# Shaping a minibinder against ElaA

A tyrosine in a loop of the target, the ElaA protein from Schleiferiaceae, is met by all three helices of the starting 68-residue minibinder. The structures and outcomes described here are all computed, with no laboratory measurement behind them.

Target sequence: MLMIKEVYRFSELSAAKLYEILRIRNEIFVVEQQSVYNDTDGHDLKALHYTYWQEGELIAYSRILPRYTVYPLASIGRVCVRKPHRGQGFGRTLFSESLEILESTFGKQPIKIQAQLYLKTFYESFGFRSITDAYDDCGILHVDMVKD

Starting binder: MTEAEIEAAAQRFVEAFQQEVADSPDADPFDPDYLQRVRERVAARAREQGYPPAVIERLREYLGGFKQ

Here is the predicted structure of the unmutated complex.
């Protein structure tokens, strides 16, 4: 199956593509995960939007943020794969490619994430290290991590 | 089991979960179905070793809360 990978600045998104991005995020992070929060948090305007498309359908997505948006440091978040396309490692690949895209677009610099504590060892394998103790966020323990 | 024993046992299986995800070249922790499969494998391992439901429930609370 042909897969198309695209990176968009906000200004490059058509209304239809922006709708699909917000739809996949809402489906996964709010509806599927049954988590009530405001996913459209005001930072999408400065973000790079990294997308996988297959036969015109958005199947995977990540949000890449420059410095001084969510954190003083650059970050990656909203990594997700639409349910029918899971089991193929697209989330891991997308995250790895997002690190490369961040560096190539914004320059080599520290990257910060908010990680679920039970995934700490996984993020350590990409070179992230913990910078906080564990803390509760909406009932799940998290840790902040930085990759230099 | 005492509360301390339940906690210690659950933490061992949390560590097993973390190690499986870290060691597996095919791991995809951004894939909720993958994470659910690892959670189920680790919980099954705890049951097979004879740990009581209290340990299983504590383990599930740490791994992101399995909703029924």
């Amino acid at each position: 199956m042909l897969m198309i990978k695209e990176v968009y600045r906000f200004s490059e998104l058509s209304a239809a593509k922006l709708y699909e991005i917000l739809r996949i995020r809402n489906e996964i992070f709010v509806v599927e995960q049954q988590s009530v929060y405001n996913d459209t948090d005001g930072h999408d305007l400065k973000a790079l939007h990294y997308t996988y498309w297959q036969e015109g359908e958005l199947i995977a997505y990540s949000r890449i943020l420059p410095r001084y948006t969510v954190y003083p440091l650059a970050s990656i978040g909203r990594v997700c794969v639409r349910k029918p396309h899971r089991g193929q490692g697209f989330g891991r690949t997308l995250f790895s490619e997002s690190l490369e895209i961040l560096e190539s677009t914004f320059g080599k610099q520290p990257i910060k994430i908010q990680a679920q504590l039970y995934l700490k060892t996984f993020y350590e394998s990409f070179g992230f290290r913990s910078i906080t103790d564990a803390y509760d966020d909406c009932g799940i323990l998290h840790v902040d991590m930085v990759k230099d | 089991m005492t509360e301390a024993e339940i906690e210690a046992a659950a933490q061992r299986f949390v560590e097993a979960f973390q190690q499986e995800v870290a060691d597996s070249p095919d791991a995809d922790p951004f894939d909720p179905d993958y994470l659910q499969r690892v959670r189920e494998r680790v919980a099954a391992r705890a049951r097979e070793q004879g740990y009581p439901p209290a340990v299983i429930e504590r383990l599930r609370e740490y791994l992101g809360g399995f909703k029924q």

That tyrosine, target Y118, contacts binder F17, Q18, R39 and L63. Nearby, the binder loop after helix 1 sets F30 into a largely hydrophobic pocket that includes target V79, G91, F95, F122 and Y123.

Each trial makes replacements in the template, meaning the best binder so far, and is compared with it.

## Helix 1 and the approach to helix 2

Q: What does E7D do in binder helix 1?

A: It is predicted to be deleterious. E7 has no stable contact with the target, yet with the shorter acid the binder cannot be placed reliably. Contacts do not explain this, though aspartate's weaker preference for helices may contribute.

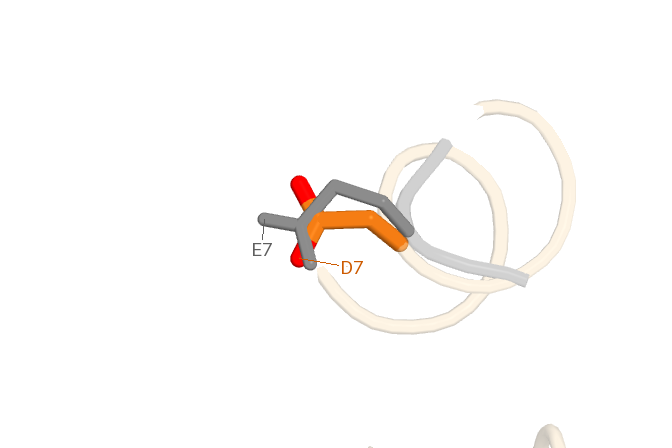
Binder E7D, overlaid on the earlier pose, has the old side chain in gray and the new in orange, with no target residue (blue in close-ups) near enough to draw. Dashes in these pictures mark polar contacts in a single prediction; a bond that most other predictions lack is treated as absent in the text.

Q: How does P32E fare at the start of helix 2?

A: It is predicted to be neutral and is not kept. Proline rests against target R86, whereas glutamate only grazes target E32, Q33 and R86. An acid near an arginine does not guarantee a salt bridge.

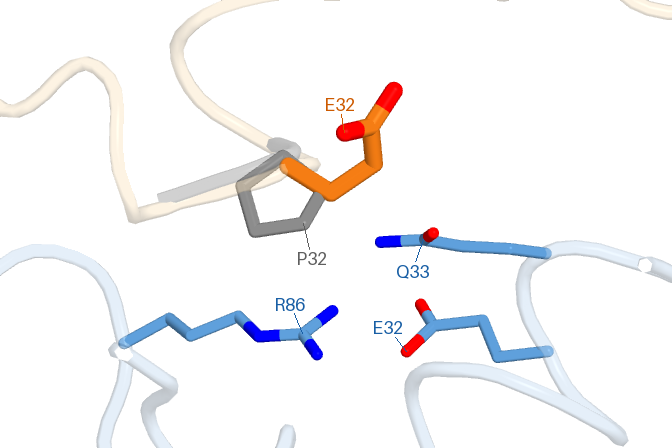
Binder P32E is shown with target E32, Q33 and R86.

Q: What follows from V21M and A22S in helix 1, with A27Y in the next loop?

A: The variant scores below the template. Binder V21 and A22 lay against target F122 and T121 respectively, and binder A27 brushed target R92. The new pose is uncertain, so crowding is only a possibility, and no single replacement can be blamed.

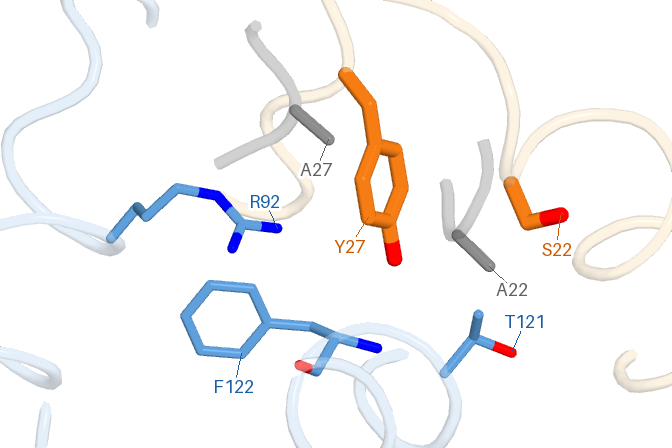
Binder A27Y and A22S appear with target R92, T121 and F122.

Q: What is the effect of D33T in helix 2?

A: Predicted affinity is about the same, and the template stays. A faint contact with target K83 gives way to one with target E32. Binder A22 gains contacts with target R92 and F122, and binder D28 with target R86, without evident benefit.

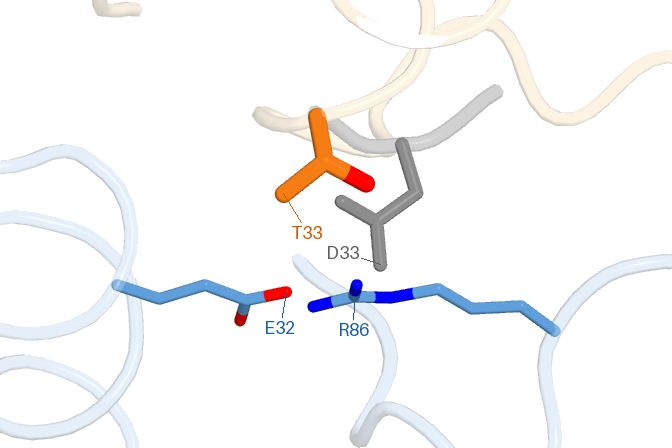
Binder D33T is shown with target E32 and R86, the old binder overlaid on the new pose.

Q: How do Q18T in helix 1 and the loop replacements D31L and G64F fare together?

A: They score far below the template, with no reliable pose. Binder Q18 and D31 had hydrogen bonds to the backbone of target L117 and G87 respectively, while binder G64 skimmed target Y118 and I140. Threonine may be too short, leucine's side chain cannot hydrogen bond, and phenylalanine adds bulk, but these effects cannot be separated.

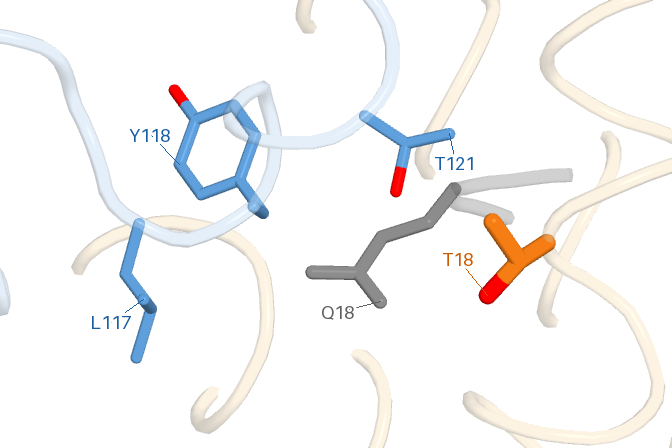
Binder Q18T, overlaid on the earlier pose, appears with target L117, Y118 and T121.

Q: What does L35Y do in helix 2?

A: Predicted affinity is much lower. Leucine touched target L119 only lightly, and with tyrosine the binder's placement becomes uncertain. Perhaps the larger, polar-tipped ring does not fit, since a light contact need not mean spare room.

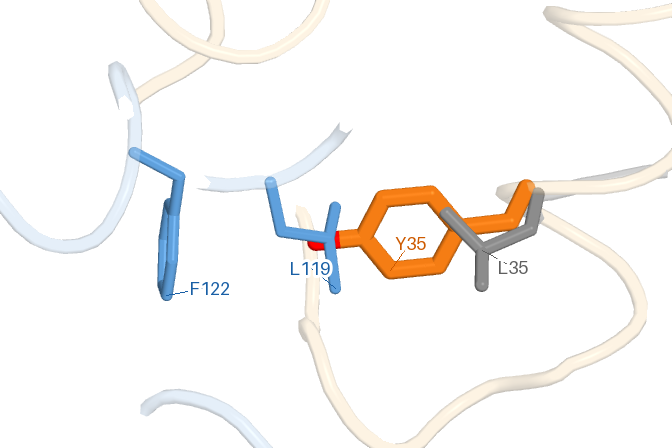
Binder L35Y, overlaid on the earlier pose, appears with target L119 and F122.

## The pocket and its surroundings

Q: What follows from the loop replacements D26Y, F30Y and G65P?

A: The variant scores far above the template and takes its place. Binder D26 and G65 had no lasting contacts. Now binder Y26 forms a backbone-to-backbone hydrogen bond with target G89, and binder P65 rests on target I140.

Binder Y30 keeps target V79, G91 and Y123 as neighbors, trades target R92, F95 and F122 for L119, and adds a hydrogen bond to target Y123. Elsewhere, binder A22 gains target R92 and F122, while binder P32 leaves target R86. Any of the three replacements could contribute to the gain.

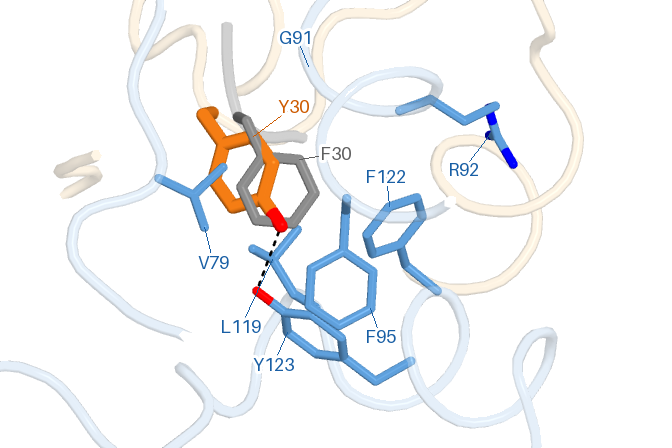
Binder F30Y is shown among target V79, G91, R92, F95, L119, F122 and Y123.

Q: How does Y30I fare in the binder's pocket loop?

A: It is predicted to be strongly deleterious. Tyrosine lay against target V79, G91 and L119 and bonded to target Y123, while isoleucine yields no dependable pose. A short, branched side chain probably cannot fill the space as a flat ring does.

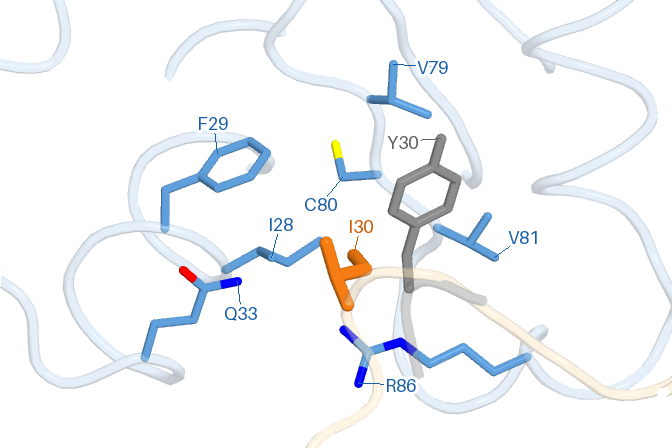
Binder Y30I appears with target I28, F29, Q33, V79, C80, V81 and R86.

Q: What is the effect of R39M in helix 2?

A: It is predicted to be beneficial and joins the template. Binder R39 had already lost its starting hydrogen bond to target Y118, and methionine makes no persistent contact either. The backbone of binder K67 gains a hydrogen bond to target Q116, while binder Q68 loses target I28, C80 and V81. The benefit may be indirect, as contacts at position 39 do not explain it.

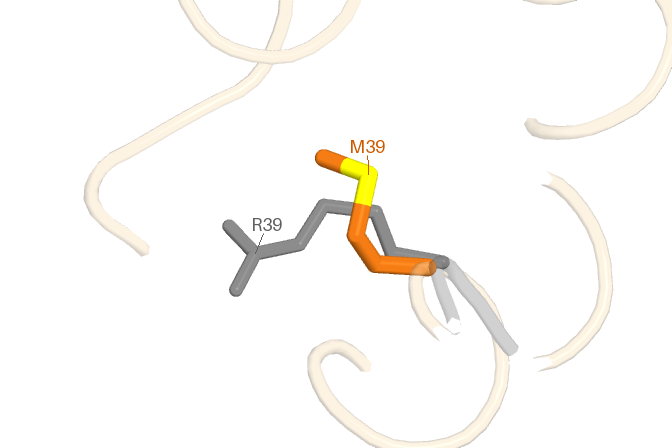
Binder R39M is shown with no target residue close enough to draw.

Q: What does A27G do in the pocket loop?

A: Predicted affinity is higher, so G27 is carried forward. Alanine just reached target G89, and glycine has no consistent contact. Glycine may let the loop bend more comfortably, though the contacts themselves offer no explanation.

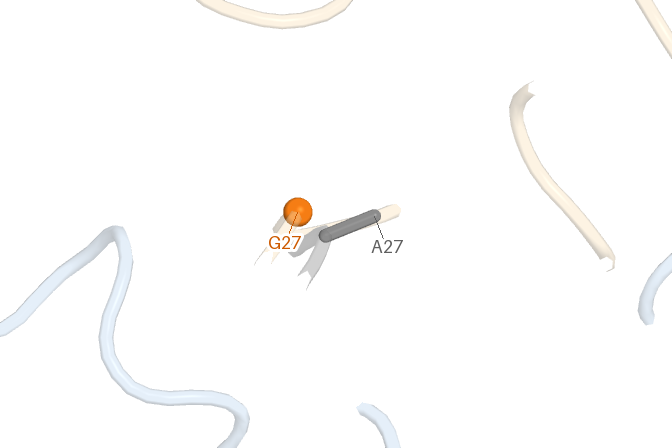
Binder A27G is shown with no target residue in drawing range.

## Helix 1 and the pocket rim

Q: How does Q19R fare in helix 1?

A: It scores level with the template and is not adopted. Glutamine and arginine both merely brush target T121, which suggests a peripheral position with room for either long polar side chain.

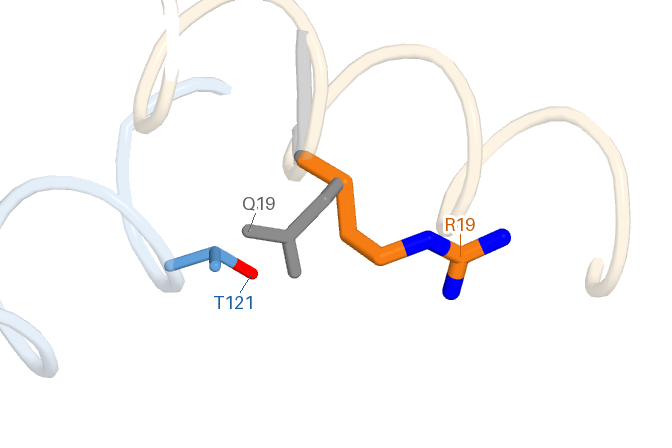
Binder Q19R appears beside target T121.

Q: What follows from V21I in helix 1, Y26Q in the loop and Y62E in helix 3?

A: Together they are predicted to be deleterious. Binder position 21 keeps its backbone hydrogen bond to target R92. However, binder Y26 had been lying against target Q88 and binder Y62 against target L141, and their successors make only glancing contact. Lost aromatic packing is a plausible cause, though not an isolated one, and a new contact between binder Q68 and target I28 does not compensate.

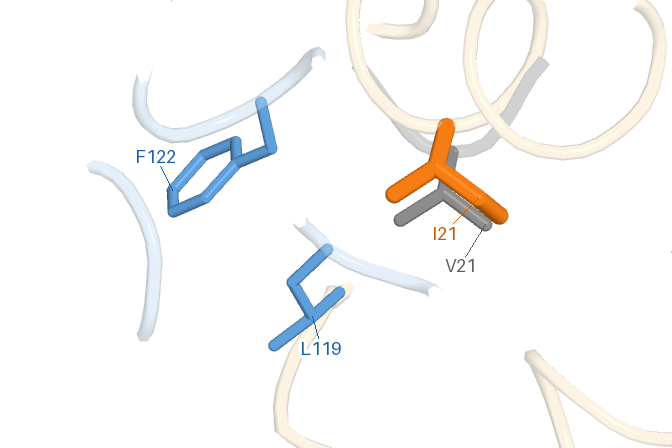
Binder V21I is shown with target L119 and F122.

Q: What is the effect of Q18S in helix 1?

A: Predicted affinity is far lower. Glutamine hydrogen bonds to the backbone of target L117 and lies along target Y118, while serine scarcely reaches either. Binder Y30 also loses target L119, and binder K67 and Q68 lose hydrogen bonds to target Y118 and V79. Length seems to matter as well as polarity, which fits the earlier trial containing Q18T.

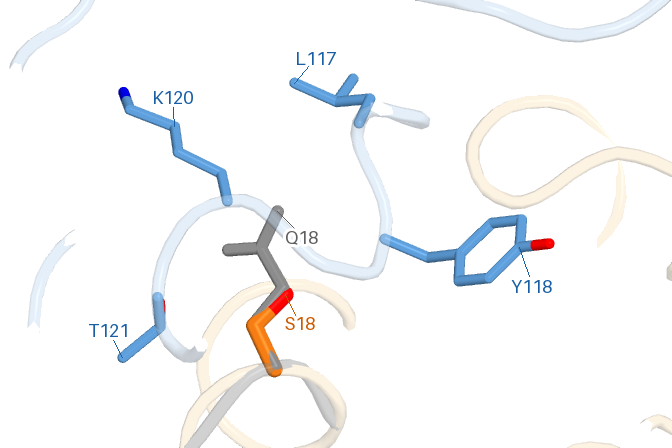
Binder Q18S appears with target L117, Y118, K120 and T121.

## The pocket loop and the tail

Q: How do Y26D and Y30F in the loop fare with E61A in helix 3?

A: The combination is predicted to be neutral, leaving the template unchanged. Binder D26 has only light contact where tyrosine rested on target Q88, and binder position 61 grazes target L141 either way. Binder F30 keeps target V79, G91 and L119 and adds target F122, but lacks the bond to target Y123.

The ring therefore seems more important than its hydroxyl. Reverting positions 26 and 30 also hints that P65 mattered in the earlier gain, although the other replacements prevent a clean test.

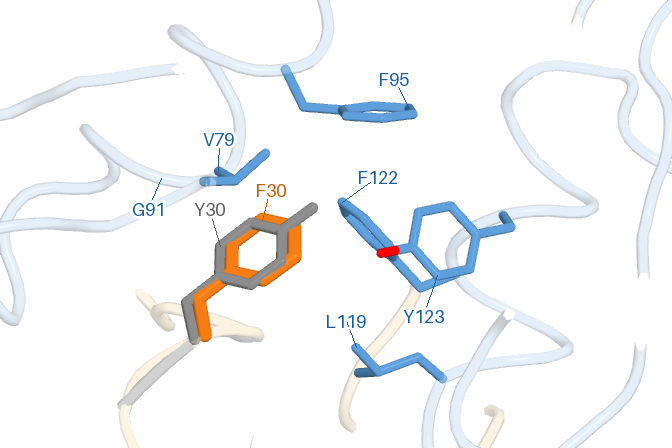
Binder Y30F is shown among target V79, G91, F95, L119, F122 and Y123.

Q: What does K67R do in the binder's tail?

A: Predicted affinity hardly moves, and K67 stays. Both residues lie against target Q33 and I140 and bond through their backbone to target Q116 and Y118. Arginine's extra hydrogen bond to the backbone of target C138 brings no clear advantage.

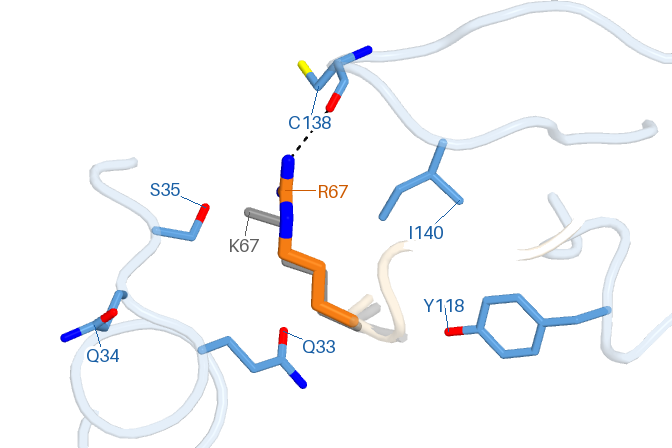
Binder K67R appears with target Q33, Q34, S35, Y118, C138 and I140.

Q: What is the effect of Y30L in the pocket loop?

A: It scores far below the template. Leucine touches target V79, C80 and G91 but misses target L119 and Y123. The tail shifts too: binder K67 loses its bond to target Q116, and binder Q68 trades target F29 and V79 for I28 and V81. As with isoleucine, hydrophobicity without a ring appears insufficient.

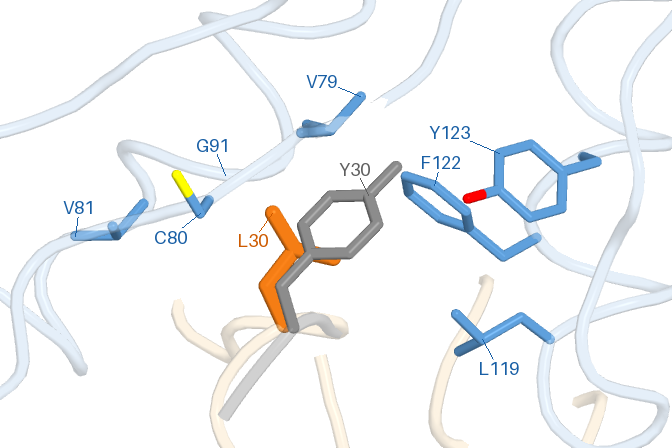
Binder Y30L is shown among target V79, C80, V81, G91, L119, F122 and Y123.

## Around target Y118

Q: How does L63W fare in helix 3?

A: Predicted affinity is lower. Leucine sits against target Y118, and tryptophan reaches target L117 as well. Binder D28 and P29 gain contacts, but binder A22 and K67 lose backbone hydrogen bonds to target R92 and Q116, and binder Y30 loses target L119. The bulky ring may push the binder out of register.

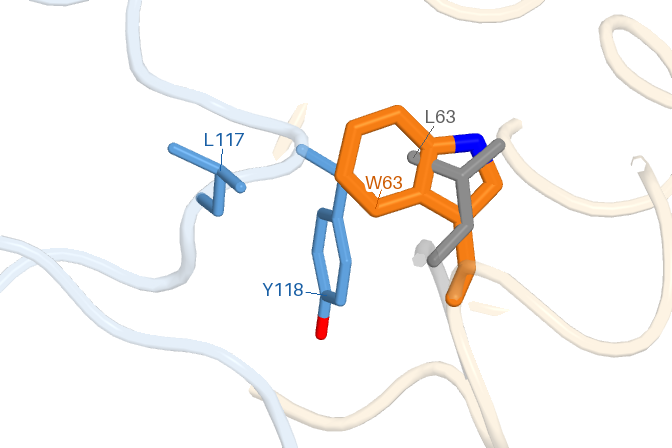
Binder L63W appears with target L117 and Y118.

Q: What follows from V21E and A22I in helix 1, with L63K in helix 3?

A: The set is predicted to be strongly deleterious, and no trustworthy pose emerges. Binder V21 and A22 had backbone hydrogen bonds to target R92, with A22 also fitting against target T121 and F122, while binder L63 met target Y118. Charges near aromatic surfaces or crowding at position 22 could be responsible, but none is tested alone.

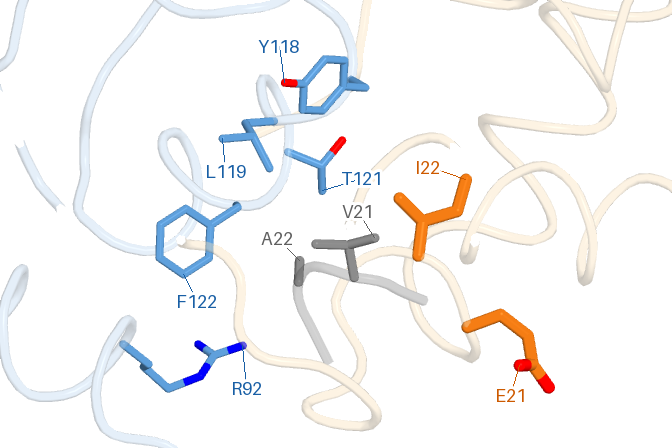
Binder A22I and V21E, overlaid on the earlier pose, appear with target R92, Y118, L119, T121 and F122.

## The whole interface

The best design carries D26Y, A27G, F30Y, R39M and G65P. It scores far above the starting binder, and its interface is predicted with confidence.

Final binder: MTEAEIEAAAQRFVEAFQQEVADSPYGDPYDPDYLQRVMERVAARAREQGYPPAVIERLREYLGPFKQ

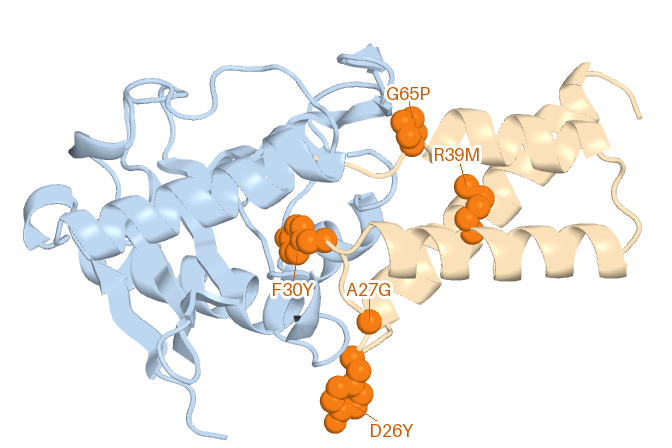
The final complex shows the target in pale blue and the binder in pale orange, with side chains that differ from the start as orange spheres.

The predictions most clearly favor two binder features. One is an aromatic ring at position 30, tyrosine or apparently phenylalanine, against target V79, G91 and L119. The other is glutamine at 18, long enough to reach the backbone of target L117 while lying along target Y118.

Around target Y118, they favor leucine at binder positions 35 and 63 over the larger rings tried. Glycine at 27 and methionine at 39 are also preferred, probably for indirect reasons. Support for a small A22, for Y62 against target L141 and for P65 against target I140 is weaker, because it comes from combined replacements. The binder's tail adds backbone hydrogen bonds and accepts lysine or arginine at 67.

The predictions disfavor branched aliphatic residues at binder position 30, short side chains at 18, bulky aromatics at 35 and 63, and aspartate at 7. With less certainty, they also argue against charges at 21, 62 and 63.